Our target is the archaeal large ribosomal subunit protein eL14: MSAIEIGRVCVKTKGREAGKRCVVVDIIDKNFVIASGPKELTGIKRRRVNINHLEPTEEKINIKRNTTDEEIRELLEKEEKKT

Our starting binder is a nanobody, numbered sequentially along its chain: QVQLVESGGGLVQAGGSLRLSCGASGTPYGPLRMGWYRQASGKQRELVASITLSGNTDYADSVKGRFTISRDNAKNTVYLQMNSLKPEDTAVYYCKARSFAGRPATDYWGQGTQVTVSS

Predicted complex (target, then binder):
């Protein structure tokens, strides 16, 4: 199954943002990551998130640690394009 | 849920112009991509134009130079300016938006607006 790793698209499972998608942008430790929606796309601001509150999806984008929200948005737009 | 409402269709003579609008409601977040598709009677739905949140556009070859897509990200509204219309442009025009926010990423479609170009 899909792992929680840099570039993984996940779904928040707790809190007001439950059901919203975000991208893992950094791994802090075994319990926490940094994730971003980005805010313009999902409402989830770049912030620390408990790994147990994330459900990984099969979708992953190829990014480096701490890639900017603008770059993430551009990559997501490219991955979503269909003709 | 996200709802798309098209407007601006109608009957126009060949060589004329129309401007279609499509507003996305039910989400505070910008759709990753918005666009227009059309379906003529007896044919499959085809892409006419699309535009991303960043402003990158794509057009069908048959409309390049005549149609212009734009979007207002503050209103989550997409527009299609259709100039030099031809009878072949007659179709139902559908707005589409792709949201990244929910599980899963979801395509939303409008109800369609008829465009009829008479000779």
């Amino acid at each position: 199954m899909s792992a929680i790793e840099i570039g993984r698209v996940c779904v928040k499972t707790k809190g007001r943002e439950a059901g919203k998608r975000c991208v893992v942008v950094d791994i802090i430790d075994k319990n926490f990551v940094i994730a971003s929606g980005p805010k313009e796309l999902t409402g989830i601001k770049r912030r620390r998130v408990n790994i147990n509150h994330l459900e990984p999806t099969e979708e992953k984008i190829n990014i480096k640690r701490n890639t900017t929200d603008e770059e993430i948005r551009e990559l997501l737009e490219k991955e979503e394009k269909k003709t | 849920q996200v709802q798309l409402v098209e407007s601006g269709g109608g009957l126009v003579q060949a060589g004329g112009s129309l401007r279609l609008s499509c507003g996305a409601s039910g989400t505070p977040y910008g759709p990753l991509r918005m666009g227009w598709y059309r379906q003529a009677s007896g044919k499959q739905r085809e892409l006419v134009a699309s535009i991303t949140l960043s402003g990158n556009t794509d057009y069908a070859d048959s409309v390049k130079g005549r149609f212009t897509i734009s979007r207002d990200n503050a209103k989550n509204t997409v527009y299609l300016q259709m100039n030099s219309l031809k009878p072949e442009d007659t179709a139902v025009y559908y707005c589409k938006a792709r949201s990244f926010a929910g599980r899963p990423a979801t395509d939303y479609w409008g109800q369609g607006t008829q465009v009829t170009v008479s000779s």

Every structure and outcome here is a model's prediction, untested by experiment.

## Trial 1: Ala105

We begin with the binder's alanine 105 to aspartate, and its predicted consequence for complex formation: essentially no difference. Where alanine grazes target Arg21, aspartate forms a salt bridge, but it also sits near the negative target Glu59, and binder Phe100 and Ala101 each lose a contact. These effects may cancel. The starting design remains our template, the best design so far, on which each trial builds.

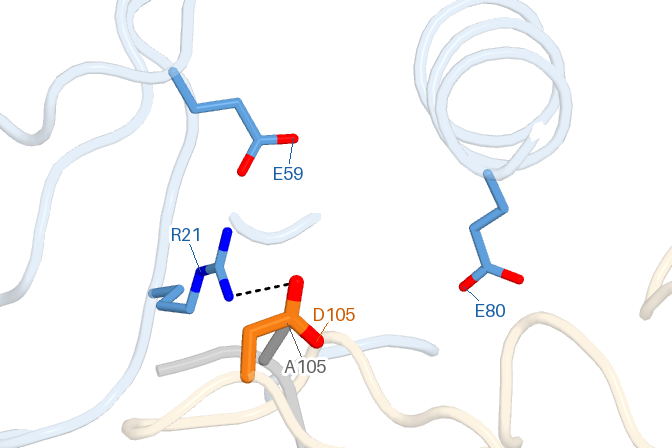
Alanine 105 (gray) to aspartate (orange), with target Arg21, Glu59 and Glu80 in blue. Each close-up shows one of several predicted models, with close polar atoms joined by dashes; the description keeps to bonds found in a majority of the models.

## Trial 2: Tyr29

The tyrosine 29 to arginine variant, set against the template, is predicted to be a weaker binder. Tyrosine lies against target Leu41, Thr42 and Gly43, a patch that probably suits a ring better than a flexible, charged chain. The variant cannot be placed reliably.

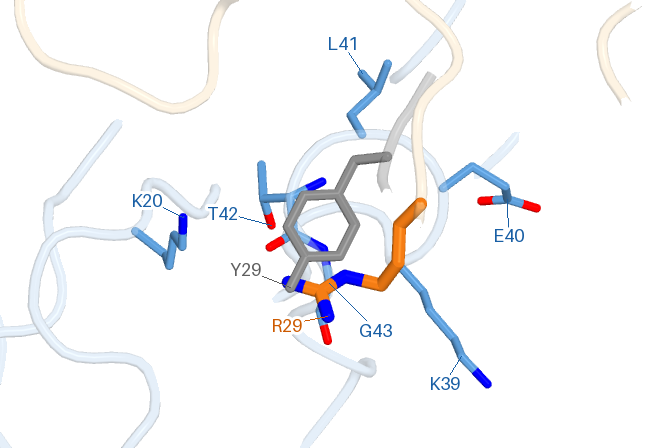
Tyrosine 29 to arginine, overlaid on the template's pose near target Leu41, Thr42 and Gly43.

## Trial 3: Phe100

Computed binding after changing phenylalanine 100 to aspartate is worse than the template's. The ring nestles among target Val9, Arg21, Val23, Leu41, Thr42 and Leu76. The new pose is uncertain, but burying a charge in such greasy surroundings should be costly.

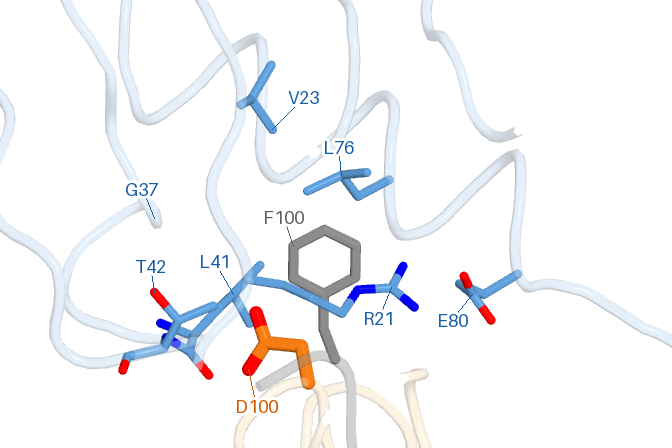
Phenylalanine 100 to aspartate, overlaid on the template's pose near target Arg21, Val23, Leu41 and Leu76.

## Trial 4: Thr52 and Arg98

Now take threonine 52 to lysine with arginine 98 to glutamate: the predicted consequence is a loss. In the template, Thr52 hydrogen-bonds to target Glu77, and Arg98 forms a salt bridge with target Glu80. Reversing that charge could cause repulsion, but we have no dependable pose and cannot separate the substitutions.

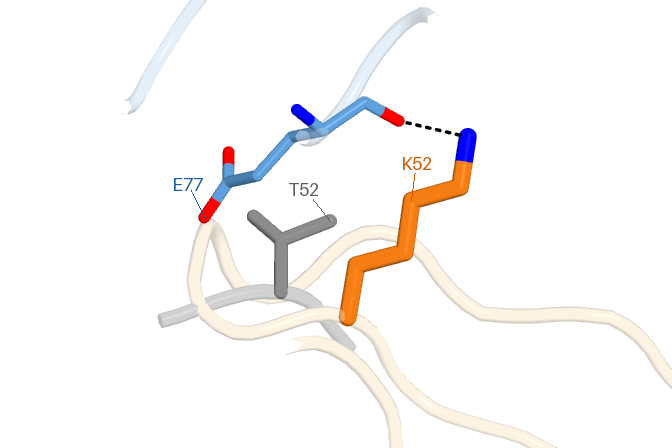
Threonine 52 to lysine, beside target Glu77.

## Trial 5: Leu32

The leucine 32 to proline variant is modelled as a weaker binder than the template. Leucine fits against target Leu41, Leu76, Glu77 and Glu80. Proline has less reach and constrains the backbone, either of which might matter, though its placement is unresolved.

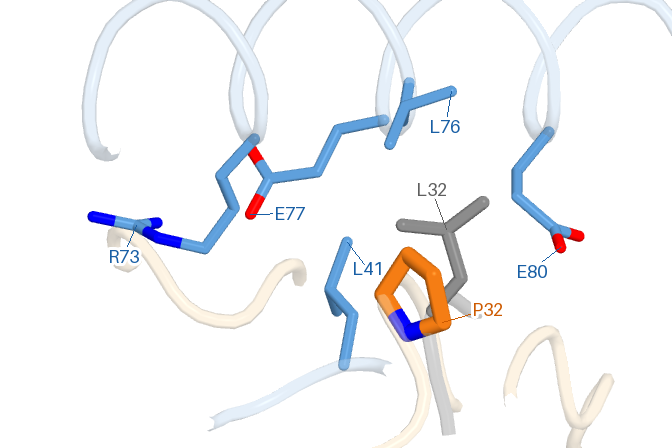
Leucine 32 to proline, with target Leu41, Leu76, Glu77 and Glu80.

## Trial 6: Ser54 and Arg98

With serine 54 to aspartate and arginine 98 to lysine, expected binding is worse than the template's. Serine hydrogen-bonds to target Glu77 through both backbone and side chain, so aspartate might be repelled. Lysine keeps the charge facing target Glu80 but alters the geometry. No reliable pose emerges, and either substitution could be responsible.

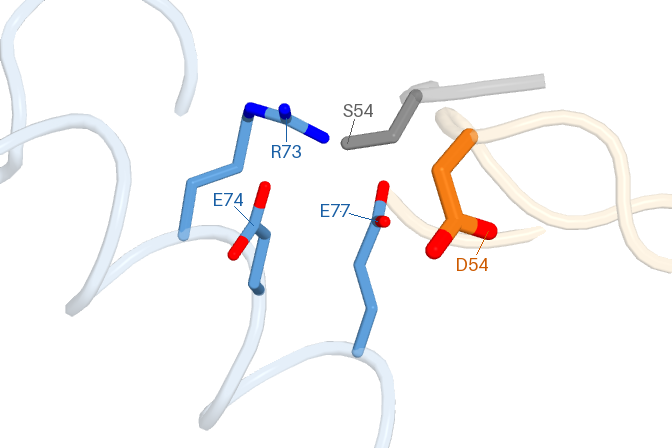
Serine 54 to aspartate, with target Arg73, Glu74 and Glu77.

## Trial 7: Leu32

Next comes leucine 32 to glutamate, and its computed effect on complex formation: a loss. The model settles on no clear pose. Presumably an acid is a poor neighbour both for the target's Leu41 and Leu76 and for its Glu77 and Glu80.

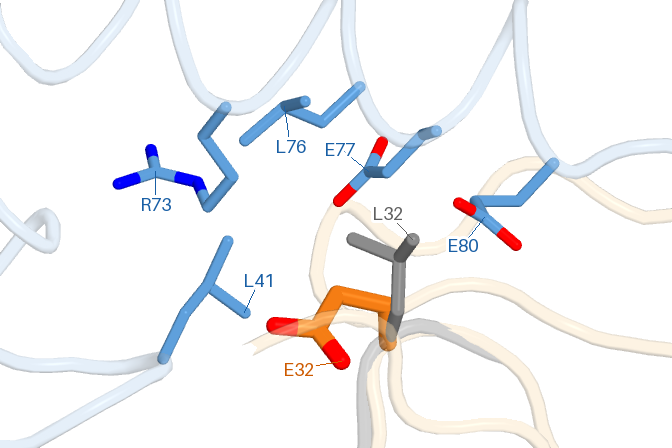
Leucine 32 to glutamate, overlaid on the template's pose near target Leu41, Leu76, Glu77 and Glu80.

## Trial 8: Pro104

The proline 104 to valine variant is predicted to be a far stronger binder than the template. Both residues only brush target Arg21, and the neighbouring binder Arg103 gains contact with target Gly19. That hardly explains so large a gain, though releasing proline's constraint may let the loop settle differently. This variant becomes the template.

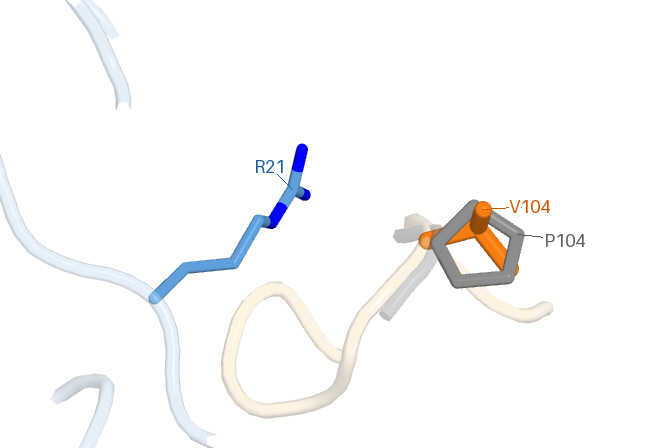
Proline 104 to valine, beside target Arg21.

## Trial 9: Ala105

When we revisit alanine 105 to aspartate, modelled binding is worse than that of the new template. Aspartate again approaches target Glu59, now without a compensating salt bridge to target Arg21. Binder Arg33 gains a hydrogen bond to the backbone of target Glu77, but binder Thr52 loses its bond to that residue, and binder Leu32 and Arg33 no longer rest against target Glu80. Notice how a substitution's effect depends on its background.

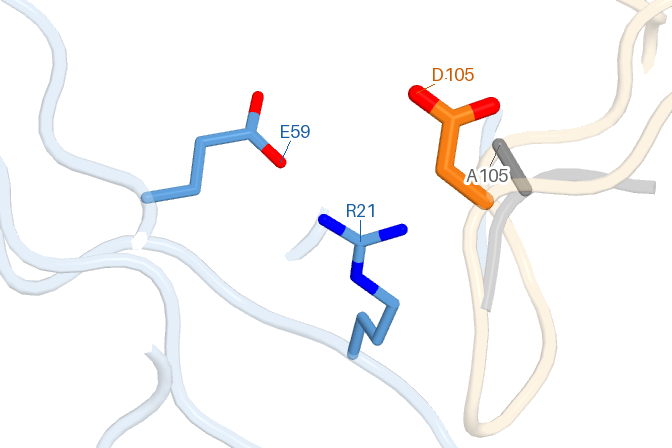
Alanine 105 to aspartate, with target Arg21 and Glu59.

## Trial 10: Arg33 and Thr106

For arginine 33 to serine with threonine 106 to valine, the predicted consequence is a large loss. Arg33 forms a salt bridge with target Glu80, whereas Thr106 makes no lasting target contact. Losing the bridge is the likelier cause, but it is not tested alone, and the variant's pose is uncertain.

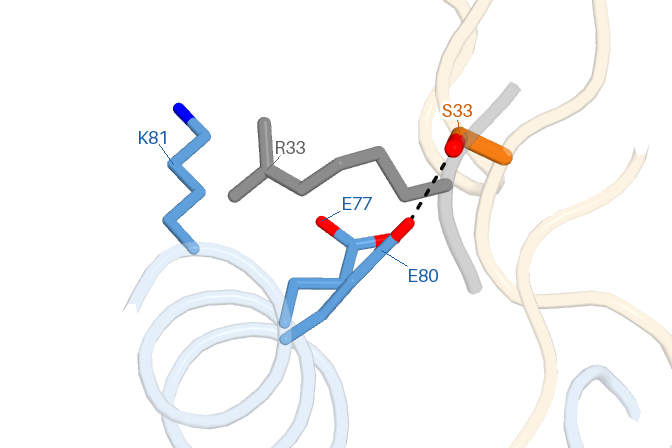
Arginine 33 to serine, with target Glu77, Glu80 and Lys81.

## Trial 11: Arg103 and Ala105

The variant combining arginine 103 to proline and alanine 105 to proline is computed to be a stronger binder than the template. Position 103 gives up a salt bridge to target Glu55 and now only skims target Val11, Gly19 and Arg21. Pro105 sits more snugly against that arginine than alanine does, although binder Gly102 loses its backbone hydrogen bond there. Perhaps a stiffer loop outweighs the lost contacts. Both substitutions enter the template, and neither can claim the credit alone.

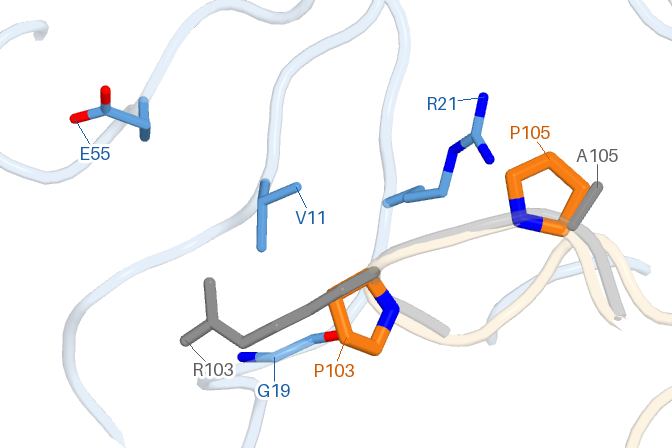
Arginine 103 to proline and alanine 105 to proline, with target Val11, Gly19, Arg21 and Glu55.

## Trial 12: Leu32

Predicted binding after changing leucine 32 to arginine is far worse than the template's. You might expect target Glu77 and Glu80 to welcome a positive charge, but no trustworthy pose results. Leucine's fit against target Leu41 and Leu76 probably matters more.

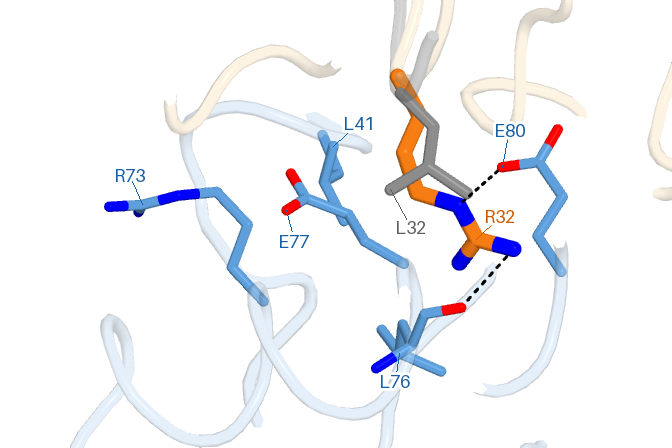
Leucine 32 to arginine, with target Leu41, Leu76, Glu77 and Glu80.

## Trial 13: Thr52

Consider threonine 52 to glycine, and its modelled consequence: a loss. Glycine has no hydroxyl, so the hydrogen bond to target Glu77 disappears. Binder Arg33 also loses its salt bridge to target Glu80, and binder Ser54 its hydrogen bond to target Arg73, suggesting that threonine supports a wider polar network.

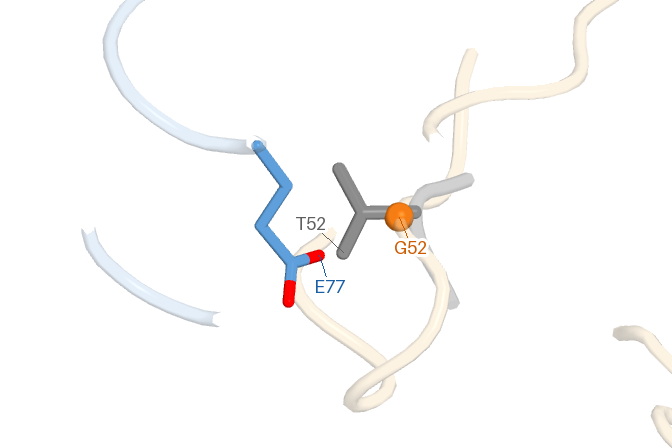
Threonine 52 to glycine, beside target Glu77.

## Trial 14: Ser54 and Ala101

The variant with serine 54 to asparagine and alanine 101 to aspartate is expected to bind far more weakly than the template. Serine hydrogen-bonds to target Arg73 and Glu77, while alanine pairs backbone to backbone with target Arg21 and touches target Thr42. Both sites may prefer small residues, but with paired substitutions and an unresolved pose, we cannot apportion the loss.

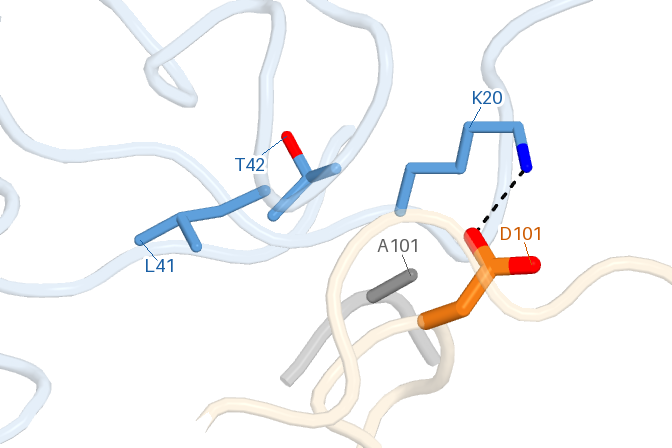
Alanine 101 to aspartate, with target Lys20, Leu41 and Thr42.

## Trial 15: Leu32

After leucine 32 to phenylalanine, computed binding is far worse than the template's. The ring reaches the same target residues as leucine, yet binder Tyr29, Arg33 and Phe100 lose their packing against target Leu41, Glu80 and Val9, respectively. The extra bulk may nudge the surrounding interface apart.

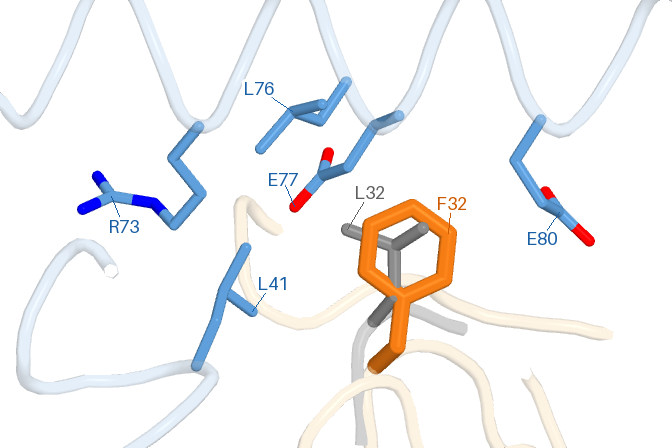
Leucine 32 to phenylalanine, with target Leu41, Leu76, Glu77 and Glu80.

## Trial 16: Phe100

Now phenylalanine 100 to tryptophan, and its predicted consequence for complex formation: a gain. Tryptophan keeps the contacts with target Val9, Arg21, Leu41, Thr42 and Leu76, and its backbone adds a hydrogen bond to that arginine. Binder Pro103 also settles against target Gly19. The larger ring plausibly fills this site better, and we keep it.

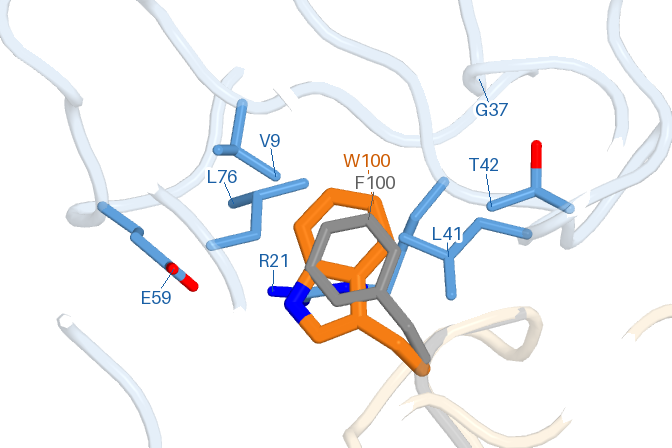
Phenylalanine 100 to tryptophan, with target Val9, Arg21, Leu41, Thr42 and Leu76.

## What this target wants

Our best design carries Trp100, Pro103, Val104 and Pro105, and is predicted, with a confidently modelled interface, to bind far better than the start: QVQLVESGGGLVQAGGSLRLSCGASGTPYGPLRMGWYRQASGKQRELVASITLSGNTDYADSVKGRFTISRDNAKNTVYLQMNSLKPEDTAVYYCKARSWAGPVPTDYWGQGTQVTVSS

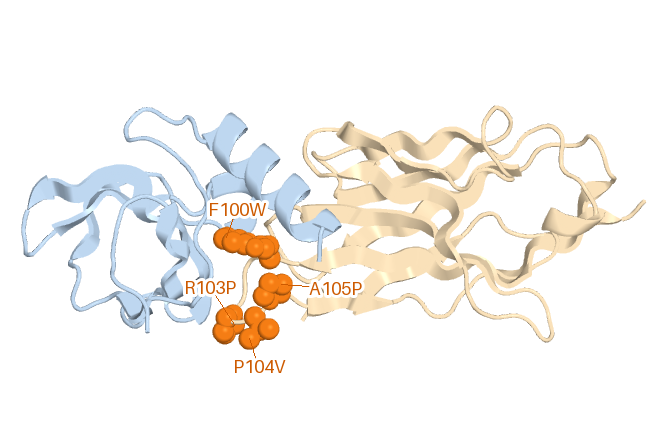
The final complex, with the target pale blue, the binder pale orange and the substituted side chains as orange spheres.

The predictions favor a hydrophobic centre around target Leu41. On the binder, that means a large aromatic at 100, preferably tryptophan, with tyrosine at 29 and leucine at 32. Beside it, they favor keeping binder Thr52 and Ser54 as hydrogen-bond partners for target Glu77, and binder Arg33 and Arg98 facing target Glu80, although the evidence for 33, 54 and 98 comes from paired substitutions. Along target Arg21, they favor backbone hydrogen bonds from a binder loop with alanine at 101 and proline, valine, proline at 103 to 105.

They argue against the charges tried at binder positions 29, 32 and 100, against proline or extra bulk at 32, and against glycine at 52. Aspartate at 105, close to target Glu59, is at best neutral for predicted binding.